The starting design was an antibody Fv that sat against the helices and adjoining loops of its target, a winged helix-turn-helix domain-containing protein from Pseudomonadota. Nothing was tested at the bench: all structures and effects on binding were computed.

Target: MSANEKAPSPAKVQRPNQIEQANDTKTPSKKKRVLTALIDGQSFNRFEAERQLSDHVLNSTVADLQRLGITIARQLETVPGYRGLPTKVARYWISPEHRERAQLVLGRLR

Starting design: VH: EVQLQQSGPELVKPGASVKMSCKASGYTFTIGSMHWNKQSHGKSLEWIGYILPLIGIAGYNHKFKGKATLTVDKSSSTAYMDVRTLTSEDSAVYYCGRKAYDGIAYWGQGTTLTVSS VL: DVLMTQTPLSLPVSLGDQASISCRSSQTLLNPPGRYYFEWYLQKPGQSPKLLIYKVSNRHSGVPDRFSGSGSGTDFTLKISRVEAEDLGVYYCFQNLNNIYTFGGGTKLEIK

Computed backbone of the complex, before any changes:
Amino acid sequence: MSANEKAPSPAKVQRPNQIEQANDTKTPSKKKRVLTALIDGQSFNRFEAERQLSDHVLNSTVADLQRLGITIARQLETVPGYRGLPTKVARYWISPEHRERAQLVLGRLR
Amino acid sequence: EVQLQQSGPELVKPGASVKMSCKASGYTFTIGSMHWNKQSHGKSLEWIGYILPLIGIAGYNHKFKGKATLTVDKSSSTAYMDVRTLTSEDSAVYYCGRKAYDGIAYWGQGTTLTVSS
Amino acid sequence: DVLMTQTPLSLPVSLGDQASISCRSSQTLLNPPGRYYFEWYLQKPGQSPKLLIYKVSNRHSGVPDRFSGSGSGTDFTLKISRVEAEDLGVYYCFQNLNNIYTFGGGTKLEIK
């Protein structure tokens, strides 16, 4: 794992909000939310993750999950962006053969 | 064996709300999604929404946003659906269904809701 | 929203006939590996729906091999090679695109 993969991570946001943090078990982490939905067979680009999972940093969240040993596929796609102009984004999913390992990692997230 | 046991029939007045339940057993409740579907008498199935029990996040058919609210109680392995501001158009059988990866393979027996003056 | 159109609405058959049910989506449902958008369900009279086919062509456990699913893009077909009395009921196609699900309107398979 390179040092680059840690510097832009959500670690600076803290694992729950620093003011309300400490054992706020009512709000699952970004990693838990994204991983749960990917295991369910859903796929996301960053706009969808923002709207549906409240994750504003999907690329970073996926990178964090990959560092935990989860294989997450990606493919670039072009979607309507600001004012409908084409925007290139990554779409992420977990292929069926990798779901079991992903579930094991999910069980260890706290 | 996977079982989804839904709450019993409801007879309610227009303007009220109802909360129906779907108790799951025979699998790890927090793995997969729980789906809710509506079927008015003699009509086709309509998808209402899903909930991911582990994280409490739900997705809704636009038609039912604001009408139905999906929740879970992980400690009792039970999914709930609240339907508010009832009208006669809400009279239907409501089904819960569990999806693990592919397809809704397990369905509850249905809850009949009758909205009558 | 994805629109799902099933045809026919009613399909009268004799026992032993081949039956074919069509479902057409307003958008493509096939995506790269790891994402599957198309299923078939059977609802027999007085019963909950039951999953028949997932990922276009895969039979769910316990579904007889006389049922087969096929399709690509926007056009999907369920075939029953030899209709039996237990096959009677309403068939629904079901899709997932962008985590929003839609049933087709249903096809009633019934005796002539």

With each chain numbered sequentially, heavy-chain L52, L54, I55 and I57 in CDR-H2 formed a hydrophobic patch over the target helix bearing K32, R33 and T36. Heavy-chain S33 and K99 converged on target D40, while the light chain reached target Q42, Q52 and W93. This Fv was the initial working design, the reference for each variant until a better one replaced it.

The first variant was heavy-chain S33R + I55S. S33 had hydrogen-bonded to target D40, and I55 had rested against target P28, K32, R33 and T36. The variant was predicted to bind far more weakly and could not be placed reliably. Crowding by arginine or loss of hydrophobic surface could have been responsible.

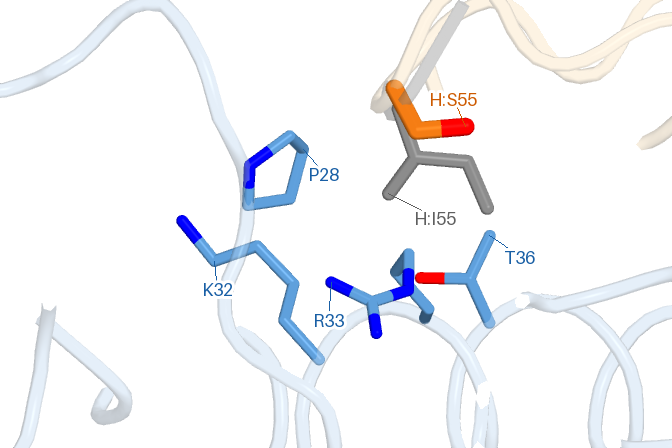
Heavy-chain I55S laid onto the earlier pose, with the old side chain gray, the new one orange, and target P28, K32, R33 and T36 blue. Throughout, dashed lines are the polar contacts of just the one model drawn; the text counts only contacts that most of the models share.

Heavy-chain Y50V + I55S repeated the serine swap and replaced a tyrosine that had hydrogen-bonded to target Q42. The pair was predicted to weaken binding greatly, leaving no dependable pose. Suspicion fell on the shared I55S, although it was never tried alone.

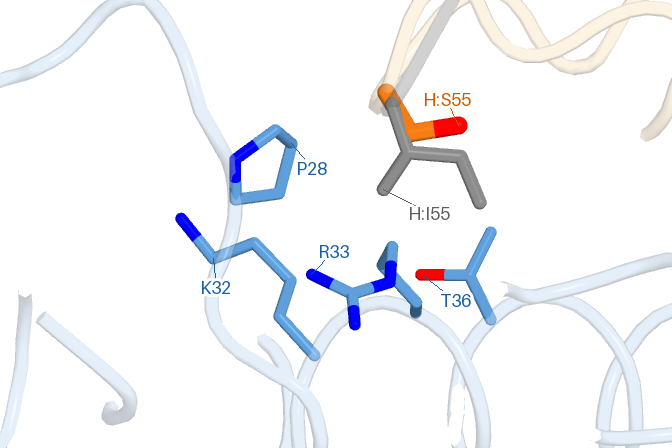
Heavy-chain I55S on the earlier pose, beside target P28, K32, R33 and T36.

Light-chain G34M replaced a CDR-L1 glycine with no lasting target contact. Predicted binding was essentially unchanged, and the swap was not kept. Methionine only grazed target Q75, probably burying too little surface to matter.

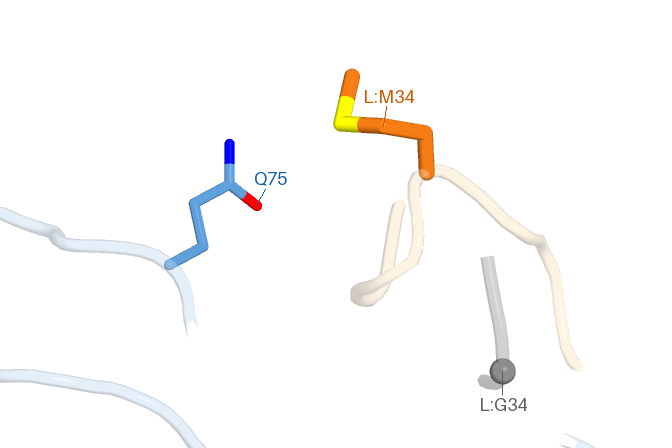
Light-chain G34M near target Q75, with the old binder laid onto the new pose.

Heavy-chain Y50R + I55F altered the tyrosine at target Q42 and the isoleucine on the helix. This variant was predicted to bind much more weakly. F55 retained the same neighbors, while R50 hydrogen-bonded to target Q42 but no longer lay against it. Lost tyrosine packing or an awkward phenylalanine fit may have contributed.

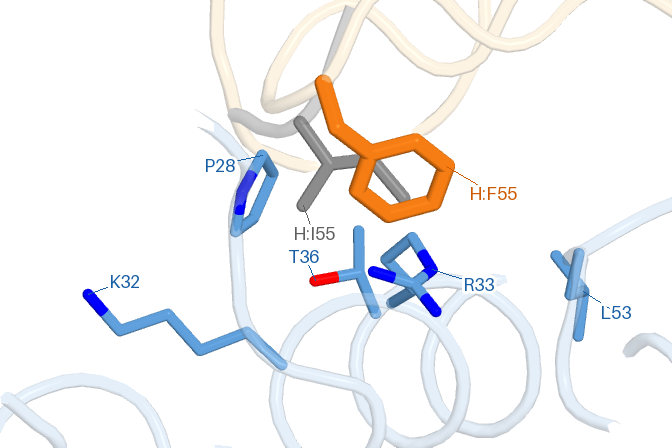
Heavy-chain I55F among target P28, K32, R33, T36 and L53.

Heavy-chain L52A shortened the leucine covering target T36, A37 and D40. That swap alone was predicted to weaken binding sharply, and no convincing pose emerged. Alanine's methyl group was probably too small to fill the space against the helix.

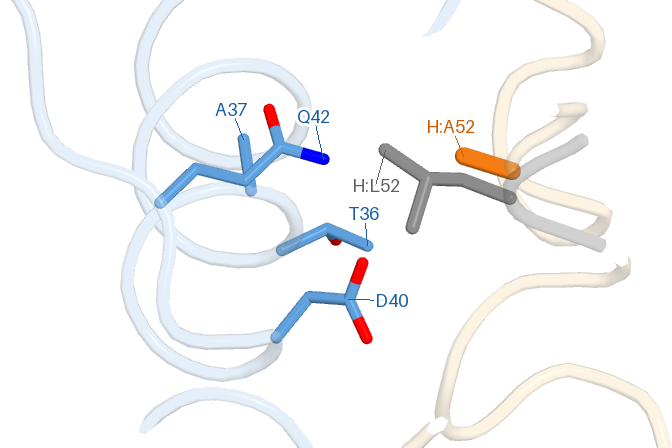
Heavy-chain L52A with target T36, A37, D40 and Q42.

Heavy-chain G32F added a ring in CDR-H1 where glycine had skimmed target D40. The variant was predicted to bind more weakly. F32 merely brushed target R99, and heavy-chain K99 lost its salt bridge and hydrogen bond to target D40, suggesting that the bulk disturbed a neighboring anchor.

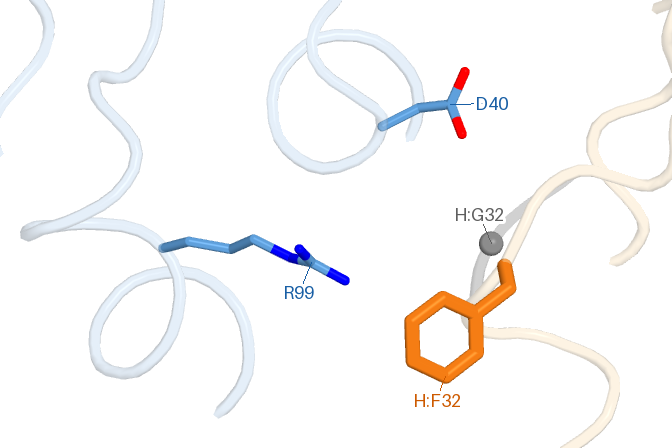
Heavy-chain G32F near target D40 and R99.

Light-chain N99D changed a CDR-L3 asparagine that had touched target Q42 and hydrogen-bonded to target Q52. It was predicted to weaken binding. Aspartate kept the hydrogen bond but lost the packing against Q42, and its charge may have been unwelcome near target E48.

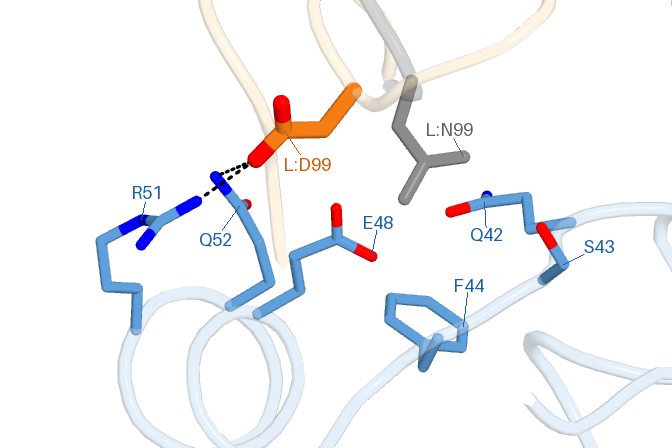
Light-chain N99D with target Q42, E48 and Q52.

Heavy-chain I57F + A100I enlarged an isoleucine lying against target R33 and L53, and a CDR-H3 alanine without stable contacts. Together they were predicted to weaken binding. F57 exchanged target R33 for Q52, and I100 found no partner. A poorer fit at the helix was plausible, but the swaps were not separated.

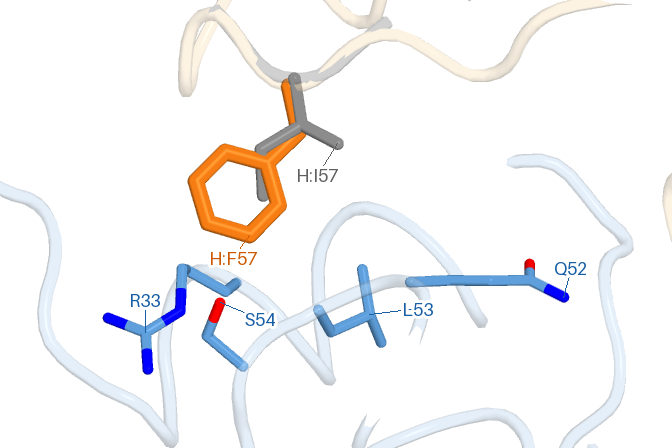
Heavy-chain I57F beside target R33, Q52 and L53.

Heavy-chain I55W + light-chain Y37S changed the helix-facing isoleucine and a CDR-L1 tyrosine lacking steady contacts. The variant was predicted to bind more weakly. W55 hydrogen-bonded to target T36 but left R33, the pose shifted, and heavy-chain I57 lost target L53. Tryptophan may have been too large, or the tyrosine may have supported its loop.

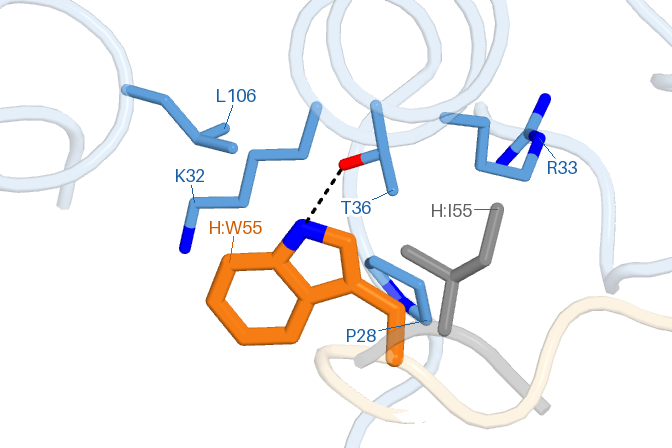
Heavy-chain I55W with target P28, K32, R33 and T36.

Heavy-chain G56D replaced a CDR-H2 glycine that made no persistent target contact. This variant was predicted to bind more tightly and became the working design. D56 also stayed clear of the target, so direct contact did not explain the gain. Elsewhere, heavy-chain K99 settled against target D40, heavy-chain Y101 gained target P96 while losing its bond to Q103, and light-chain N98 reached target E48. Altered loop shape or distant attraction to the basic target may have helped.

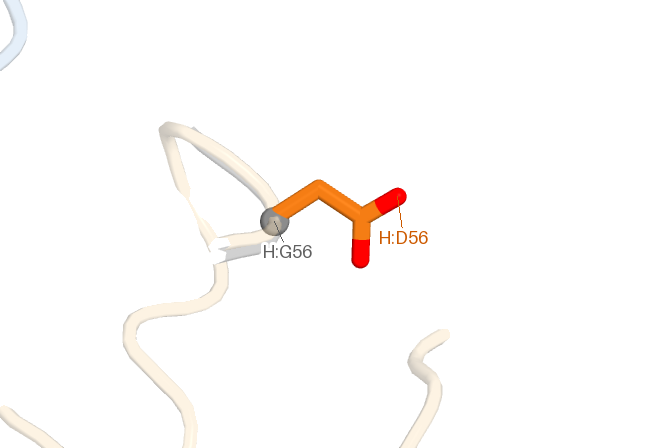
Heavy-chain G56D, with no target residue close enough to draw.

Heavy-chain I31R + Y101G replaced an isoleucine that grazed target R99 and Q103, and a tyrosine contacting target G41, I94, P96 and R99. Predicted binding stayed about level, and neither swap was retained. R31 leaned on target Q103, and the G101 backbone bonded to target R99. In the shifted pose, a new salt bridge from heavy-chain D102 to target R99 perhaps offset the one lost at target D40.

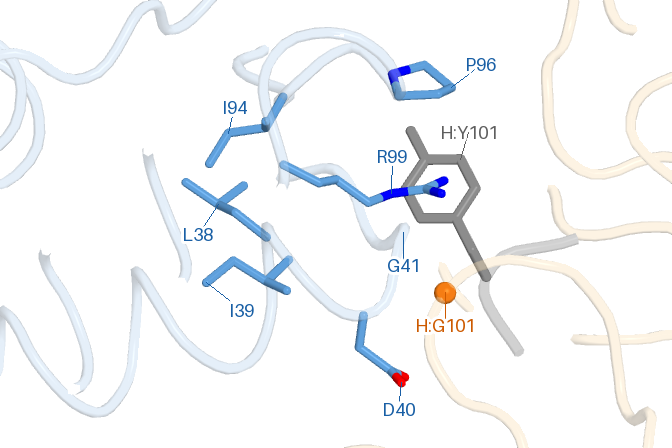
Heavy-chain Y101G with target G41, I94, P96 and R99.

Heavy-chain K99H + light-chain N99H replaced the lysine paired with target D40 and the asparagine bonded to target Q42, S43 and Q52. The combination was predicted to weaken binding. Both histidines formed hydrogen bonds, but the D40 salt bridge and Q52 hydrogen bond disappeared. Being mostly neutral, histidine was probably a poor substitute for lysine, though either swap could have mattered.

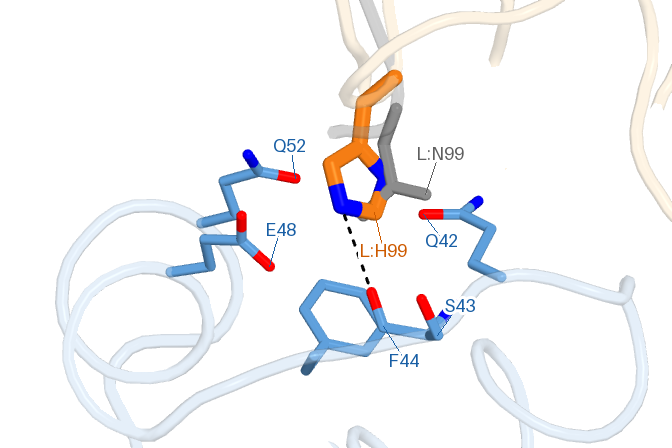
Light-chain N99H among target Q42, S43, F44 and Q52.

Light-chain P33D changed a CDR-L1 proline resting on target W93. The variant was predicted to bind more weakly. Aspartate still touched W93, but the pose moved, and contacts with target D40 loosened even as light-chain R35 gained a salt bridge to target E97. Proline's rigidity may have held the loop in register.

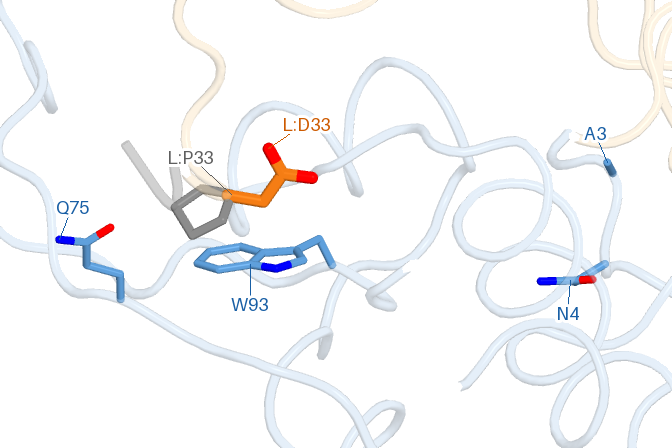
Light-chain P33D near target Q75 and W93.

Heavy-chain L52F + light-chain P32V altered the leucine over target T36, A37 and D40, and a proline against target R91 and W93. Predicted binding hardly changed, so the working design stood. Both replacements kept those partners, and F52 added target Q42, perhaps balancing contacts lost elsewhere with target D40 and E48.

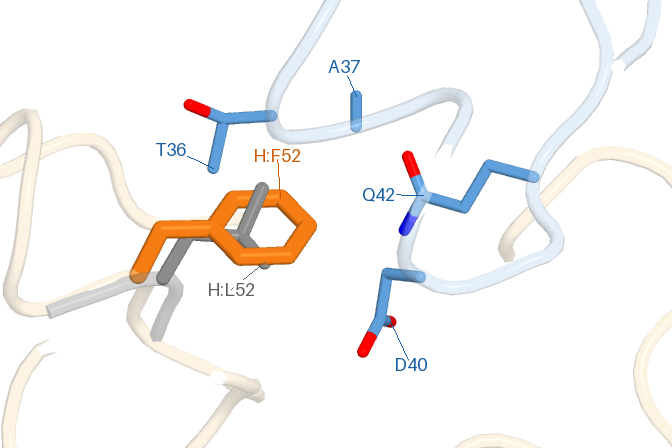
Heavy-chain L52F against target T36, A37, D40 and Q42.

Heavy-chain S33D + light-chain L30G changed the serine bonded to target D40 and a CDR-L1 leucine without regular contacts. These swaps were predicted to weaken binding severely, and the pose became uncertain. Repulsion between aspartates was a likely cause, although glycine might also have loosened the light-chain loop.

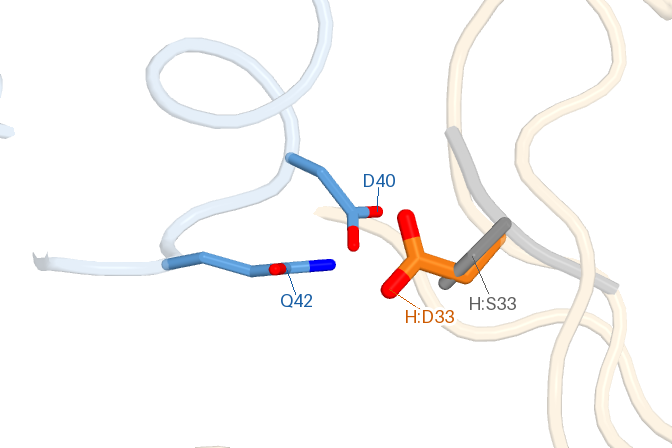
Heavy-chain S33D on the earlier pose, beside target D40 and Q42.

Heavy-chain S33Q changed that same partner of target D40 on its own. The variant was predicted to bind far more weakly. Glutamine still hydrogen-bonded to D40, but heavy-chain K99 lost its salt bridge and heavy-chain L52 lost target T36. The site apparently required a small side chain as well as a polar one.

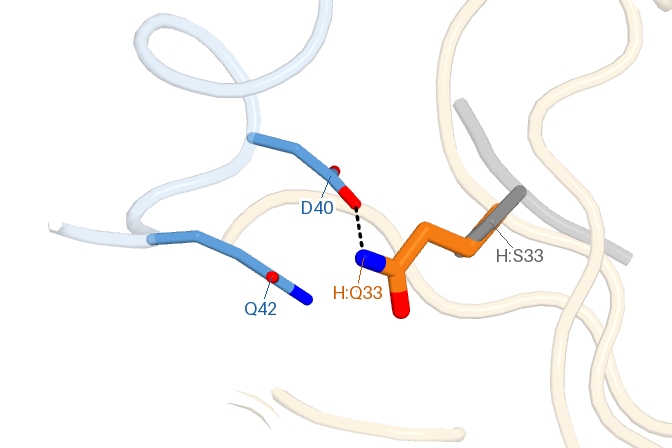
Heavy-chain S33Q beside target D40 and Q42.

Heavy-chain I55V + light-chain P32Y changed the isoleucine on target P28, K32, R33 and T36, and the proline on target R91 and W93. The pair was predicted to strengthen binding and entered the working design. V55 preserved isoleucine's contacts, although heavy-chain L54 lost target T36, and Y32 lay against target S43 and W93. Valine's similar branched shape and tyrosine's broad ring may both have suited their sites, but neither could be credited alone.

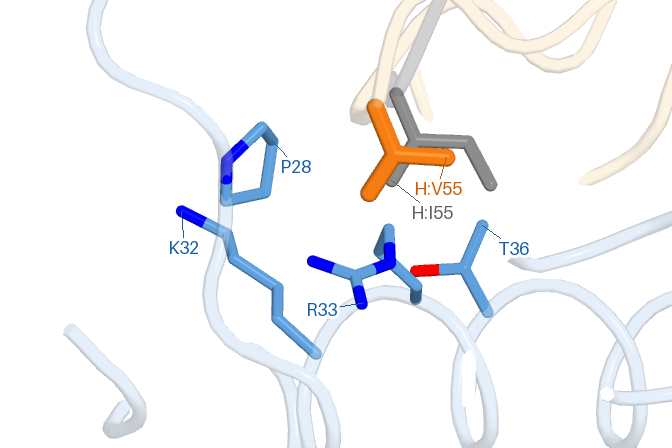
Heavy-chain I55V against target P28, K32, R33 and T36.

Heavy-chain K99E reversed the charge of the CDR-H3 lysine salt-bridged to target D40. It was predicted to weaken binding drastically, and no reliable pose remained. Glutamate presumably turned an attraction into a repulsion.

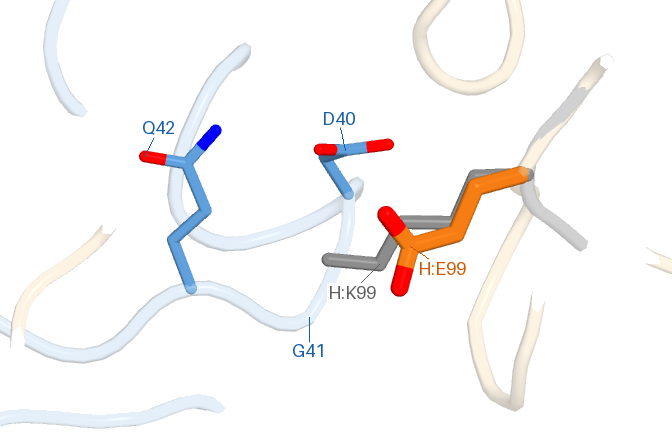
Heavy-chain K99E on the earlier pose, near target D40, G41 and Q42.

The best design overall carried heavy-chain I55V + G56D and light-chain P32Y. It was predicted to bind far more tightly than the start, through a confidently modelled interface.

Final design: VH: EVQLQQSGPELVKPGASVKMSCKASGYTFTIGSMHWNKQSHGKSLEWIGYILPLVDIAGYNHKFKGKATLTVDKSSSTAYMDVRTLTSEDSAVYYCGRKAYDGIAYWGQGTTLTVSS VL: DVLMTQTPLSLPVSLGDQASISCRSSQTLLNYPGRYYFEWYLQKPGQSPKLLIYKVSNRHSGVPDRFSGSGSGTDFTLKISRVEAEDLGVYYCFQNLNNIYTFGGGTKLEIK

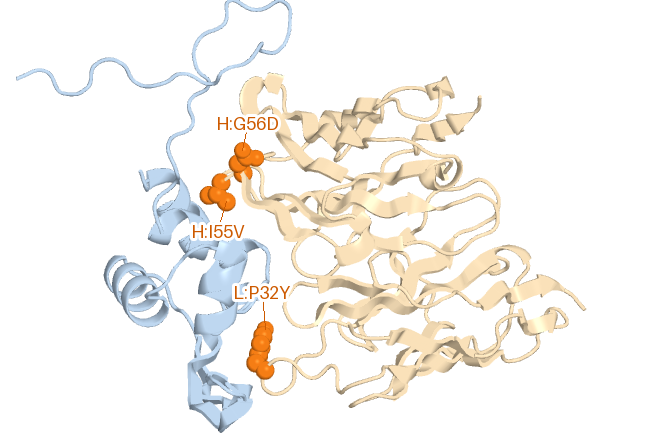
The final complex, with the target pale blue, the binder pale orange and the changed side chains as orange spheres.

The predictions favored a binder that held target D40 with a small hydrogen-bonding residue, heavy-chain S33, and a positive one, heavy-chain K99. Along the target helix they favored substantial hydrophobic bulk at heavy-chain position 52 and branched aliphatic residues at 55 and 57, with aspartate at 56. Heavy-chain Y50 seemed worth keeping, though it was changed only in paired swaps. They also favored neutral light-chain N99 at target Q42 and Q52, rigid light-chain P33, and, alongside heavy-chain V55, light-chain Y32 against target W93. The changes to avoid were acidic or bulky replacements for heavy-chain S33, loss of charge at heavy-chain K99, a ring at heavy-chain position 32, and very small side chains in the hydrophobic patch.